# Side-chain replacements in a minibinder against prophage PssSM-01

The target is a protein from the Pseudomonas prophage PssSM-01.

Target sequence: MLYGDQQIMVALLSRLNRNQLALGAAVEELAIWIDQRGSTDVSGRAMEHLEELAANADFISEALLTLMDSAQDKHQSDS

Starting binder: RETFTERMKEKQAKLLDRLVDLLEEYAEKGELDESFLNAFREVAHNALGLSEEEFEAMKKMSPEELAEFVLSKIKQ

In silico complex, binder last:
Amino acid sequence: MLYGDQQIMVALLSRLNRNQLALGAAVEELAIWIDQRGSTDVSGRAMEHLEELAANADFISEALLTLMDSAQDKHQSDS
Amino acid sequence: RETFTERMKEKQAKLLDRLVDLLEEYAEKGELDESFLNAFREVAHNALGLSEEEFEAMKKMSPEELAEFVLSKIKQ
Repeated sequence: MLYGDQQIMVALLSRLNRNQLALGAAVEELAIWIDQRGSTDVSGRAMEHLEELAANADFISEALLTLMDSAQDKHQSDS
Repeated sequence: RETFTERMKEKQAKLLDRLVDLLEEYAEKGELDESFLNAFREVAHNALGLSEEEFEAMKKMSPEELAEFVLSKIKQ
């Protein structure tokens, strides 16, 4: 049954998204601390990774919405 | 300047706002099912960092109450 697998998939993706957001916040605090101490090259590279995490968060959010909308759209479009 | 946490909280709020729109649309059409409700509550639980008590309370809410609850949490 598709909707059972979709529930598990949505829950997993949502939890992983929460995890990456928490990790990104921790990295940002460290990057700012490092930058204030003059390691601007290290800080700059960390900030580039944060932008990648932000893009992944956007992708995950759109995927969650699509999965939840697509499940209902399947039932809709059959009409 | 916004922190990463503030930026991501805003993104999660936008996701939940769009999900509330879907919830209300499907409820109005009589097409809301338990699979969607289960997924909605899971996303809200994770995105808002809800307590277990709040999560259980969501299971007892009508679709209208659930939408209002989530929207109020986004404003916090």

All structures and outcomes here are predictions from a model, and none comes from a binding experiment.

## Helix 1 and the adjoining face of helix 2

Variant 1, K11W, ranks lower than the starting design, which serves as the reference. Binder Lys11 forms a salt bridge with target Asp58. Tryptophan lies against target Ala57 and Asp58 but has no charge, and the added surface apparently does not repay the lost pairing.

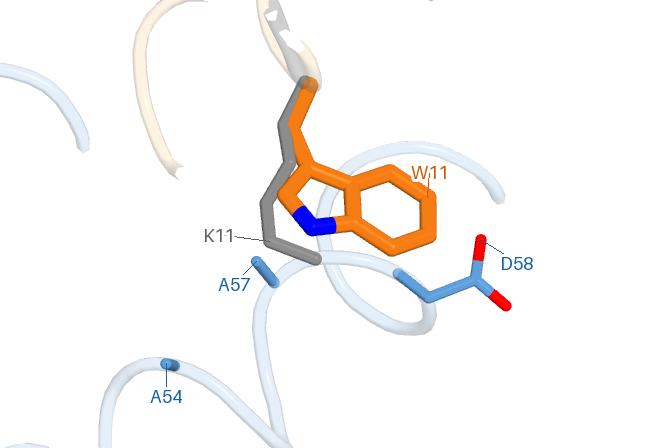
K11W beside target Ala54, Ala57 and Asp58, with the old side chain gray, the new one orange and target residues blue. Dashes in these pictures mark polar contacts in a single prediction; the text goes by what most predictions agree on, which may be fewer bonds.

Variant 2 combines T5W, K11H and N46Y and is expected to be a weaker binder. Binder Trp5 spreads over target Arg18, Leu21, Ala22 and Ala25, where threonine made little contact. However, His11 trades the salt bridge to target Asp58 for a hydrogen bond, and Tyr46 keeps the hydrogen bond to target Arg15 but loses the one to Ser14. Either loss could contribute.

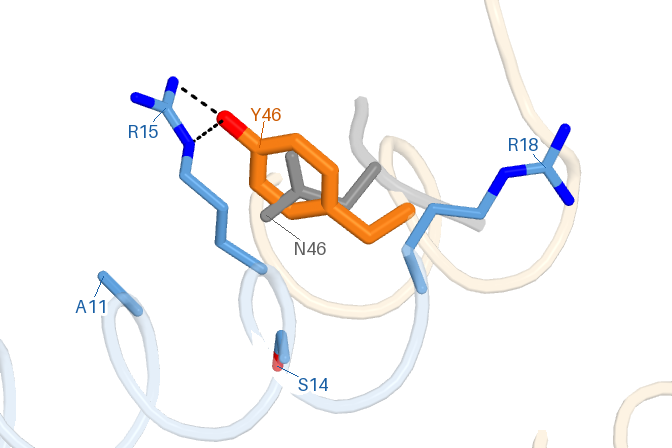
N46Y with target Ala11, Ser14, Arg15 and Arg18.

Variant 3, R18Y, ranks about level with the reference and is not kept. Tyrosine preserves the contact of binder Arg18 with target Leu65 but gives up its salt bridge to Glu62, suggesting that this charge pair adds little.

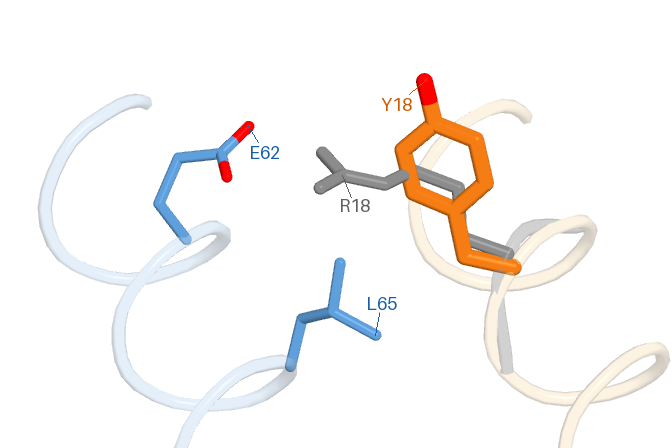
R18Y with target Glu62 and Leu65.

With F4R, variant 4 is less likely to bind, by the model. Binder Phe4 sits among target Leu21, Gly24, Glu28, Leu50, Leu53 and Ala54. Arginine forms a salt bridge with Glu28 and leaves the rest, so the likely cost is an unfilled, largely nonpolar pocket.

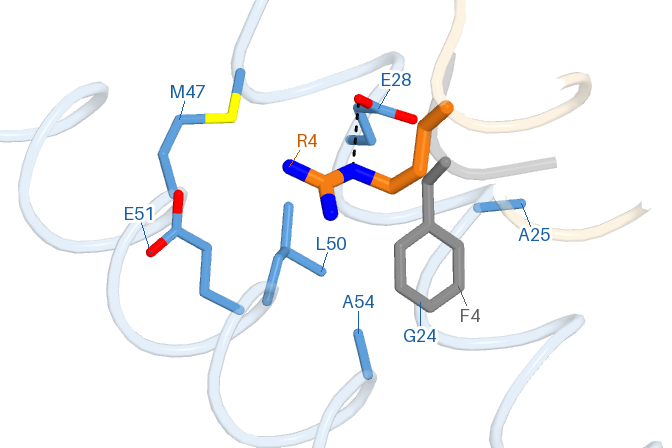
F4R with target Gly24, Glu28, Leu50 and Ala54.

Variant 5, L19A, is computed to be favorable and becomes the reference. Binder Leu19 touches target Leu65 and Met68, whereas alanine reaches only Met68. Elsewhere, binder Phe36 now meets target Asp69, Phe40 meets Met68, and Asp33 gains a backbone hydrogen bond with target Gln72. The smaller side chain may let helix 2 and the preceding loop settle closer to the target.

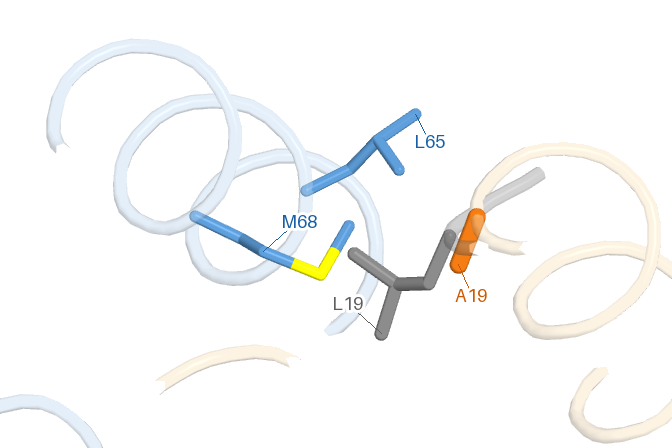
L19A with target Leu65 and Met68.

Variant 6 adds F4W, Y26K and A39Q and is expected to be a stronger binder. Trp4 occupies the same nonpolar pocket as phenylalanine and adds a hydrogen bond to the backbone of target Leu50, which its ring NH makes possible. Lys26 forms a salt bridge with target Asp69, where tyrosine offered a hydrogen bond. On helix 2, Gln39 keeps contact with target Val10 and exchanges Met68 for Gln7. The credit cannot be divided among them, and all three join L19A in the reference.

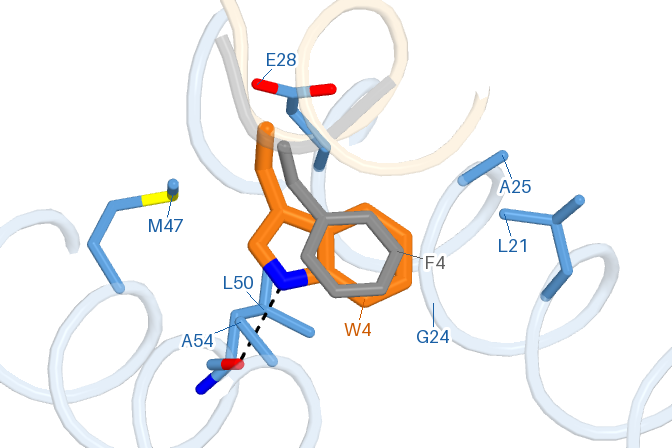
F4W with target Leu21, Gly24, Ala25, Glu28 and Leu50.

## Outlying positions and charged side chains

Variant 7, E25D, leaves the ranking essentially unchanged. Neither acid at this helix 1 position makes a lasting contact with the target, and the reference keeps Glu25.

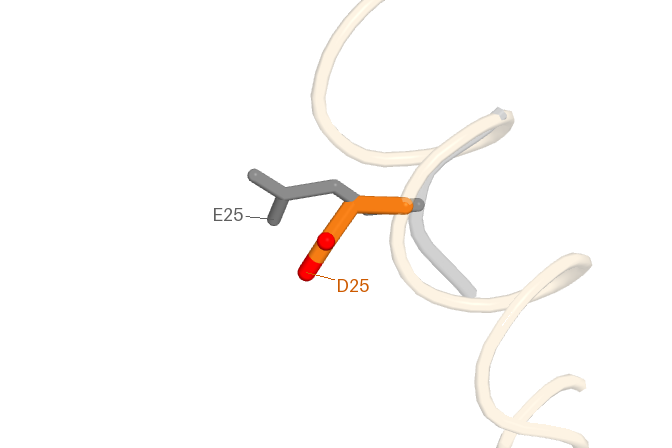
E25D, with no target residue near enough to draw.

F55I, in variant 8, is computed to be neutral and is not kept. This helix 3 position stays off the target with either side chain. Binder Asn46 loses its hydrogen bond to target Ser14 at no evident cost, which argues against that bond alone explaining variant 2.

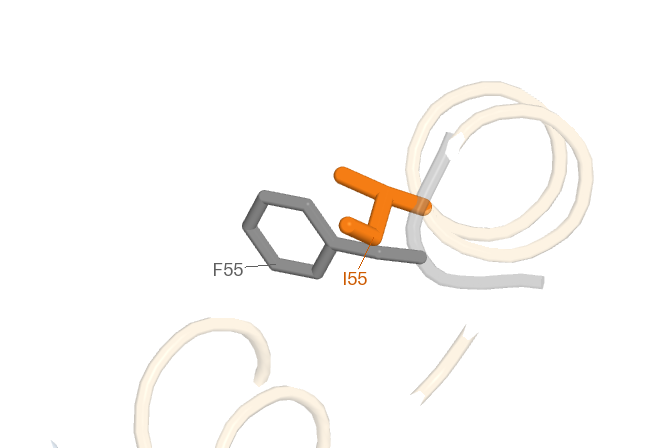
F55I, with no target residue in close range.

Variant 9 carries R18D, K29R and E31Q and ranks alongside the reference, which stands. Binder positions 29 and 31 have no persistent contacts before or after. Asp18 still touches target Leu65 but cannot pair with Glu62. As in variant 3, that salt bridge looks dispensable.

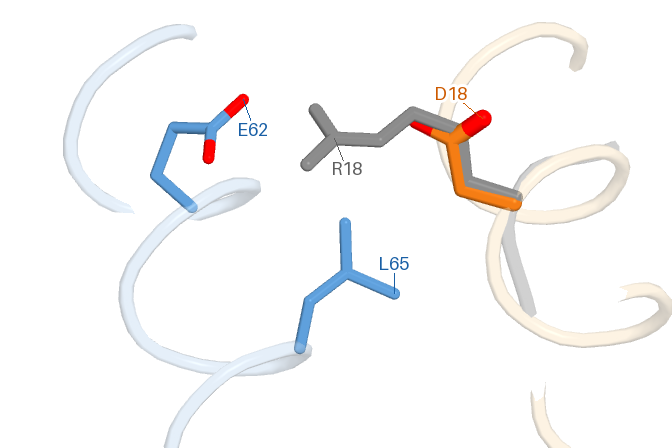
R18D with target Glu62 and Leu65.

Together, R7A, E31R and E42L make variant 10 less likely to bind, by the model. Ala7 removes the salt bridge from helix 1 to target Glu51. Binder Arg31 gains a backbone hydrogen bond with target Gln72, and Leu42 touches target Gln7 as well as Ala11. The lost bridge is the most plausible cause, although R7A is not tested alone.

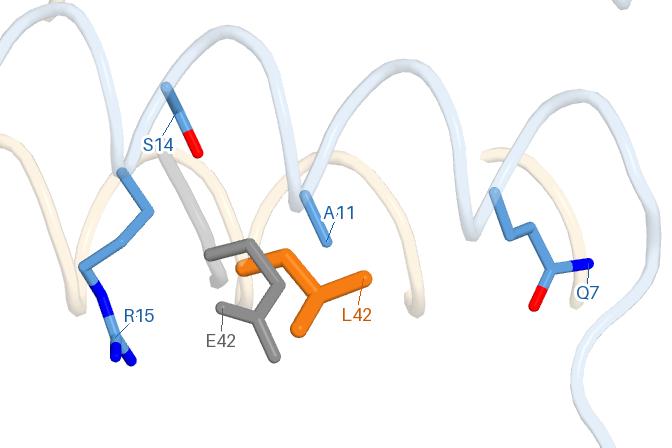
E42L with target Gln7, Ala11, Ser14 and Arg15.

## Helix 2, the preceding loop and binder Thr5

Variant 11, with T5A, E24M and Q39M, is expected to bind about as well as the reference and is not carried forward. Binder Met39 keeps target Gln7 and Val10 and also reaches Gln6, Met68 and Ala71. Ala5 loses threonine's contact with target Ala25 and its side-chain hydrogen bond to Glu28, while binder position 24 stays clear of the target. The gains and losses may cancel, or each may be small.

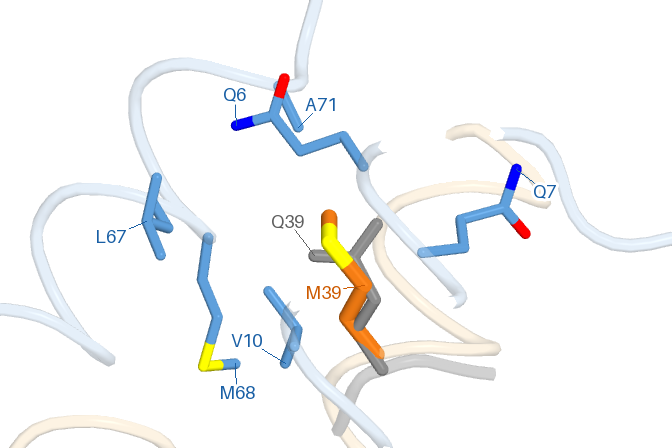
Q39M with target Gln6, Gln7, Val10, Met68 and Ala71.

Variant 12 brings T5Y, L22K and F36A and is computed to be unfavorable. Tyr5 lacks the side-chain hydrogen bond to target Glu28, and binder positions 22 and 36 both lose target Met68. Lys22 forms a salt bridge with target Asp69, but binder Lys26 loses its own. Stripping nonpolar cover from Met68 is a reasonable, unproven explanation.

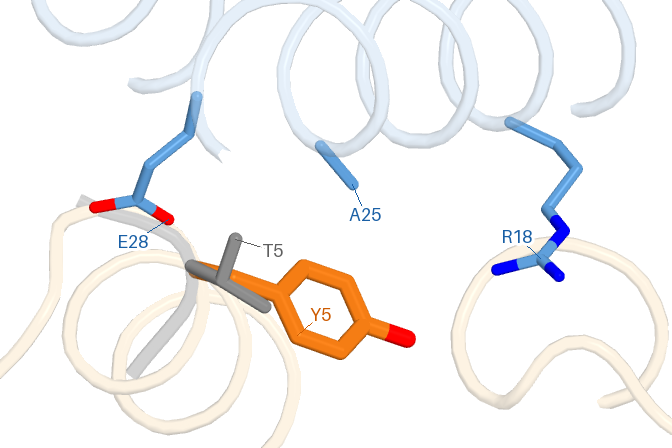
T5Y with target Arg18, Ala25 and Glu28.

Variant 13, combining K29N, E31N and N46T, ranks lower. Binder Asn29 stays off the target, and Asn31 only grazes target Gln72. Thr46 remains against target Ser14, Arg15 and Arg18, but exchanges hydrogen bonds to the first two for a backbone hydrogen bond with Arg18. The short, branched side chain may serve Arg15 poorly, though the other replacements could also matter.

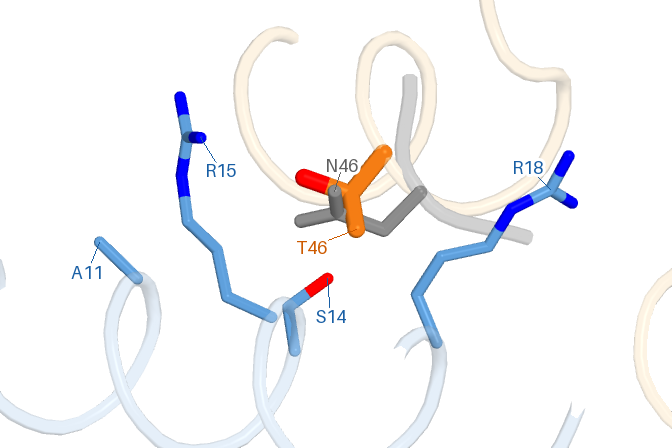
N46T with target Ser14, Arg15 and Arg18.

N46E alone, in variant 14, makes no clear difference to the ranking, so binder Asn46 stays. Glutamate replaces the hydrogen bonds to target Ser14 and Arg15 with salt bridges to Arg15 and Arg18. An acid suits this basic patch, but seemingly no better than the amide.

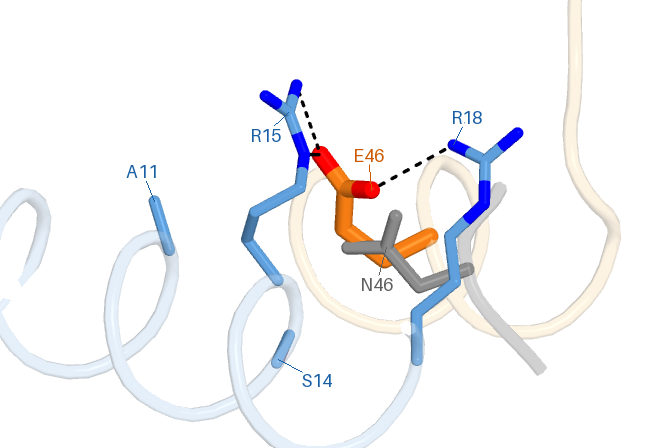
N46E with target Ser14, Arg15 and Arg18.

Variant 15, D33L, is about as likely to bind as the reference, by the model, and is not kept. In the binder loop, leucine rests against target Gln72, which aspartate hardly reached, while binder Leu22 loses target Met68. Extra contact with this polar edge brings no apparent net gain.

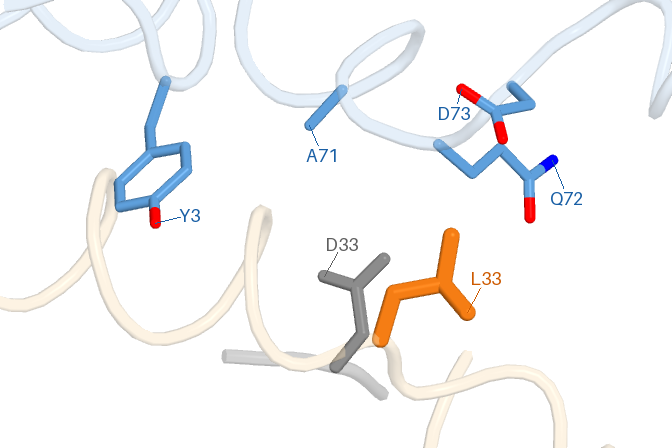
D33L with target Tyr3, Ala71, Gln72 and Asp73.

Variant 16, F36L, ranks about the same, leaving the reference in place. Leucine maintains the contact of binder Phe36 with target Met68, so an aromatic ring seems unnecessary here.

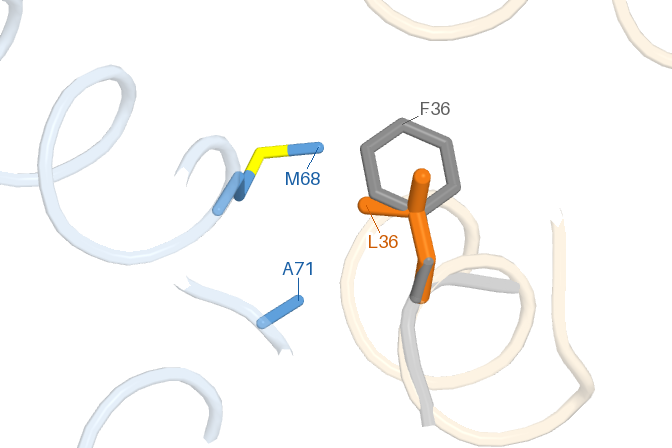
F36L with target Met68 and Ala71.

Variant 17, with T5R, S35Q and F40I, is expected to be a weaker binder. Arg5 loses the side-chain hydrogen bond to target Glu28, but so did alanine in variant 11 without a net penalty. Binder Gln35 adds a backbone hydrogen bond with target Gln7, and Ile40 still touches target Met68. The contacts do not clearly explain this result.

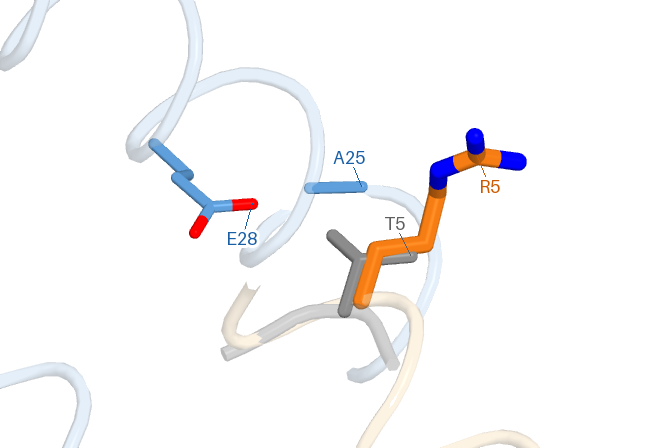
T5R with target Ala25 and Glu28.

## The whole interface

The best design is variant 6, carrying F4W, L19A, Y26K and A39Q. It ranks far higher than the start, and its interface is predicted with confidence.

Final binder: RETWTERMKEKQAKLLDRAVDLLEEKAEKGELDESFLNQFREVAHNALGLSEEEFEAMKKMSPEELAEFVLSKIKQ

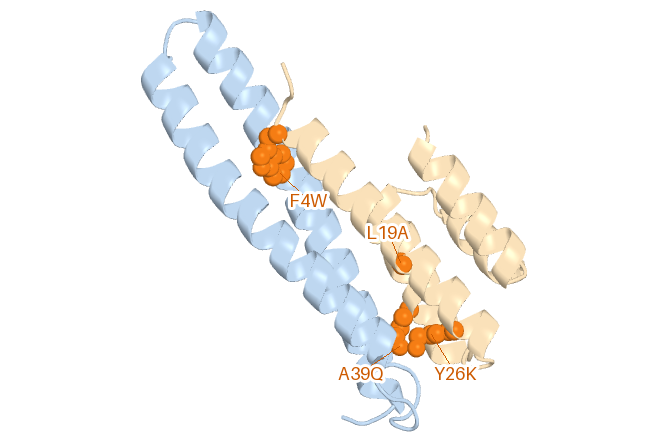
The final complex, with the target pale blue, the binder pale orange and the side chains from F4W, L19A, Y26K and A39Q as orange spheres.

The predictions favor a large aromatic residue at binder position 4, in the pocket lined by target Leu21, Leu50 and Leu53. Along helix 1 they favor positive charges at 7, 11 and 26, facing target Glu51, Asp58 and Asp69, with the most direct evidence for Lys11. They prefer a small residue at 19, the only gain traced to a single replacement.

Nonpolar side chains at binder positions 22, 36, 40 and 43 surround target Met68 in the best design, and leucine serves as well as phenylalanine at 36. Position 46 accepts asparagine or glutamate against target Arg15 and Arg18, while binder positions 18, 25, 33 and 55 tolerate the replacements tried. The predictions argue against arginine at 4 and against removing the charge at 11. Less certainly, because the replacements came in groups, they also disfavor losing Arg7, uncovering target Met68, or placing tyrosine or threonine at 46.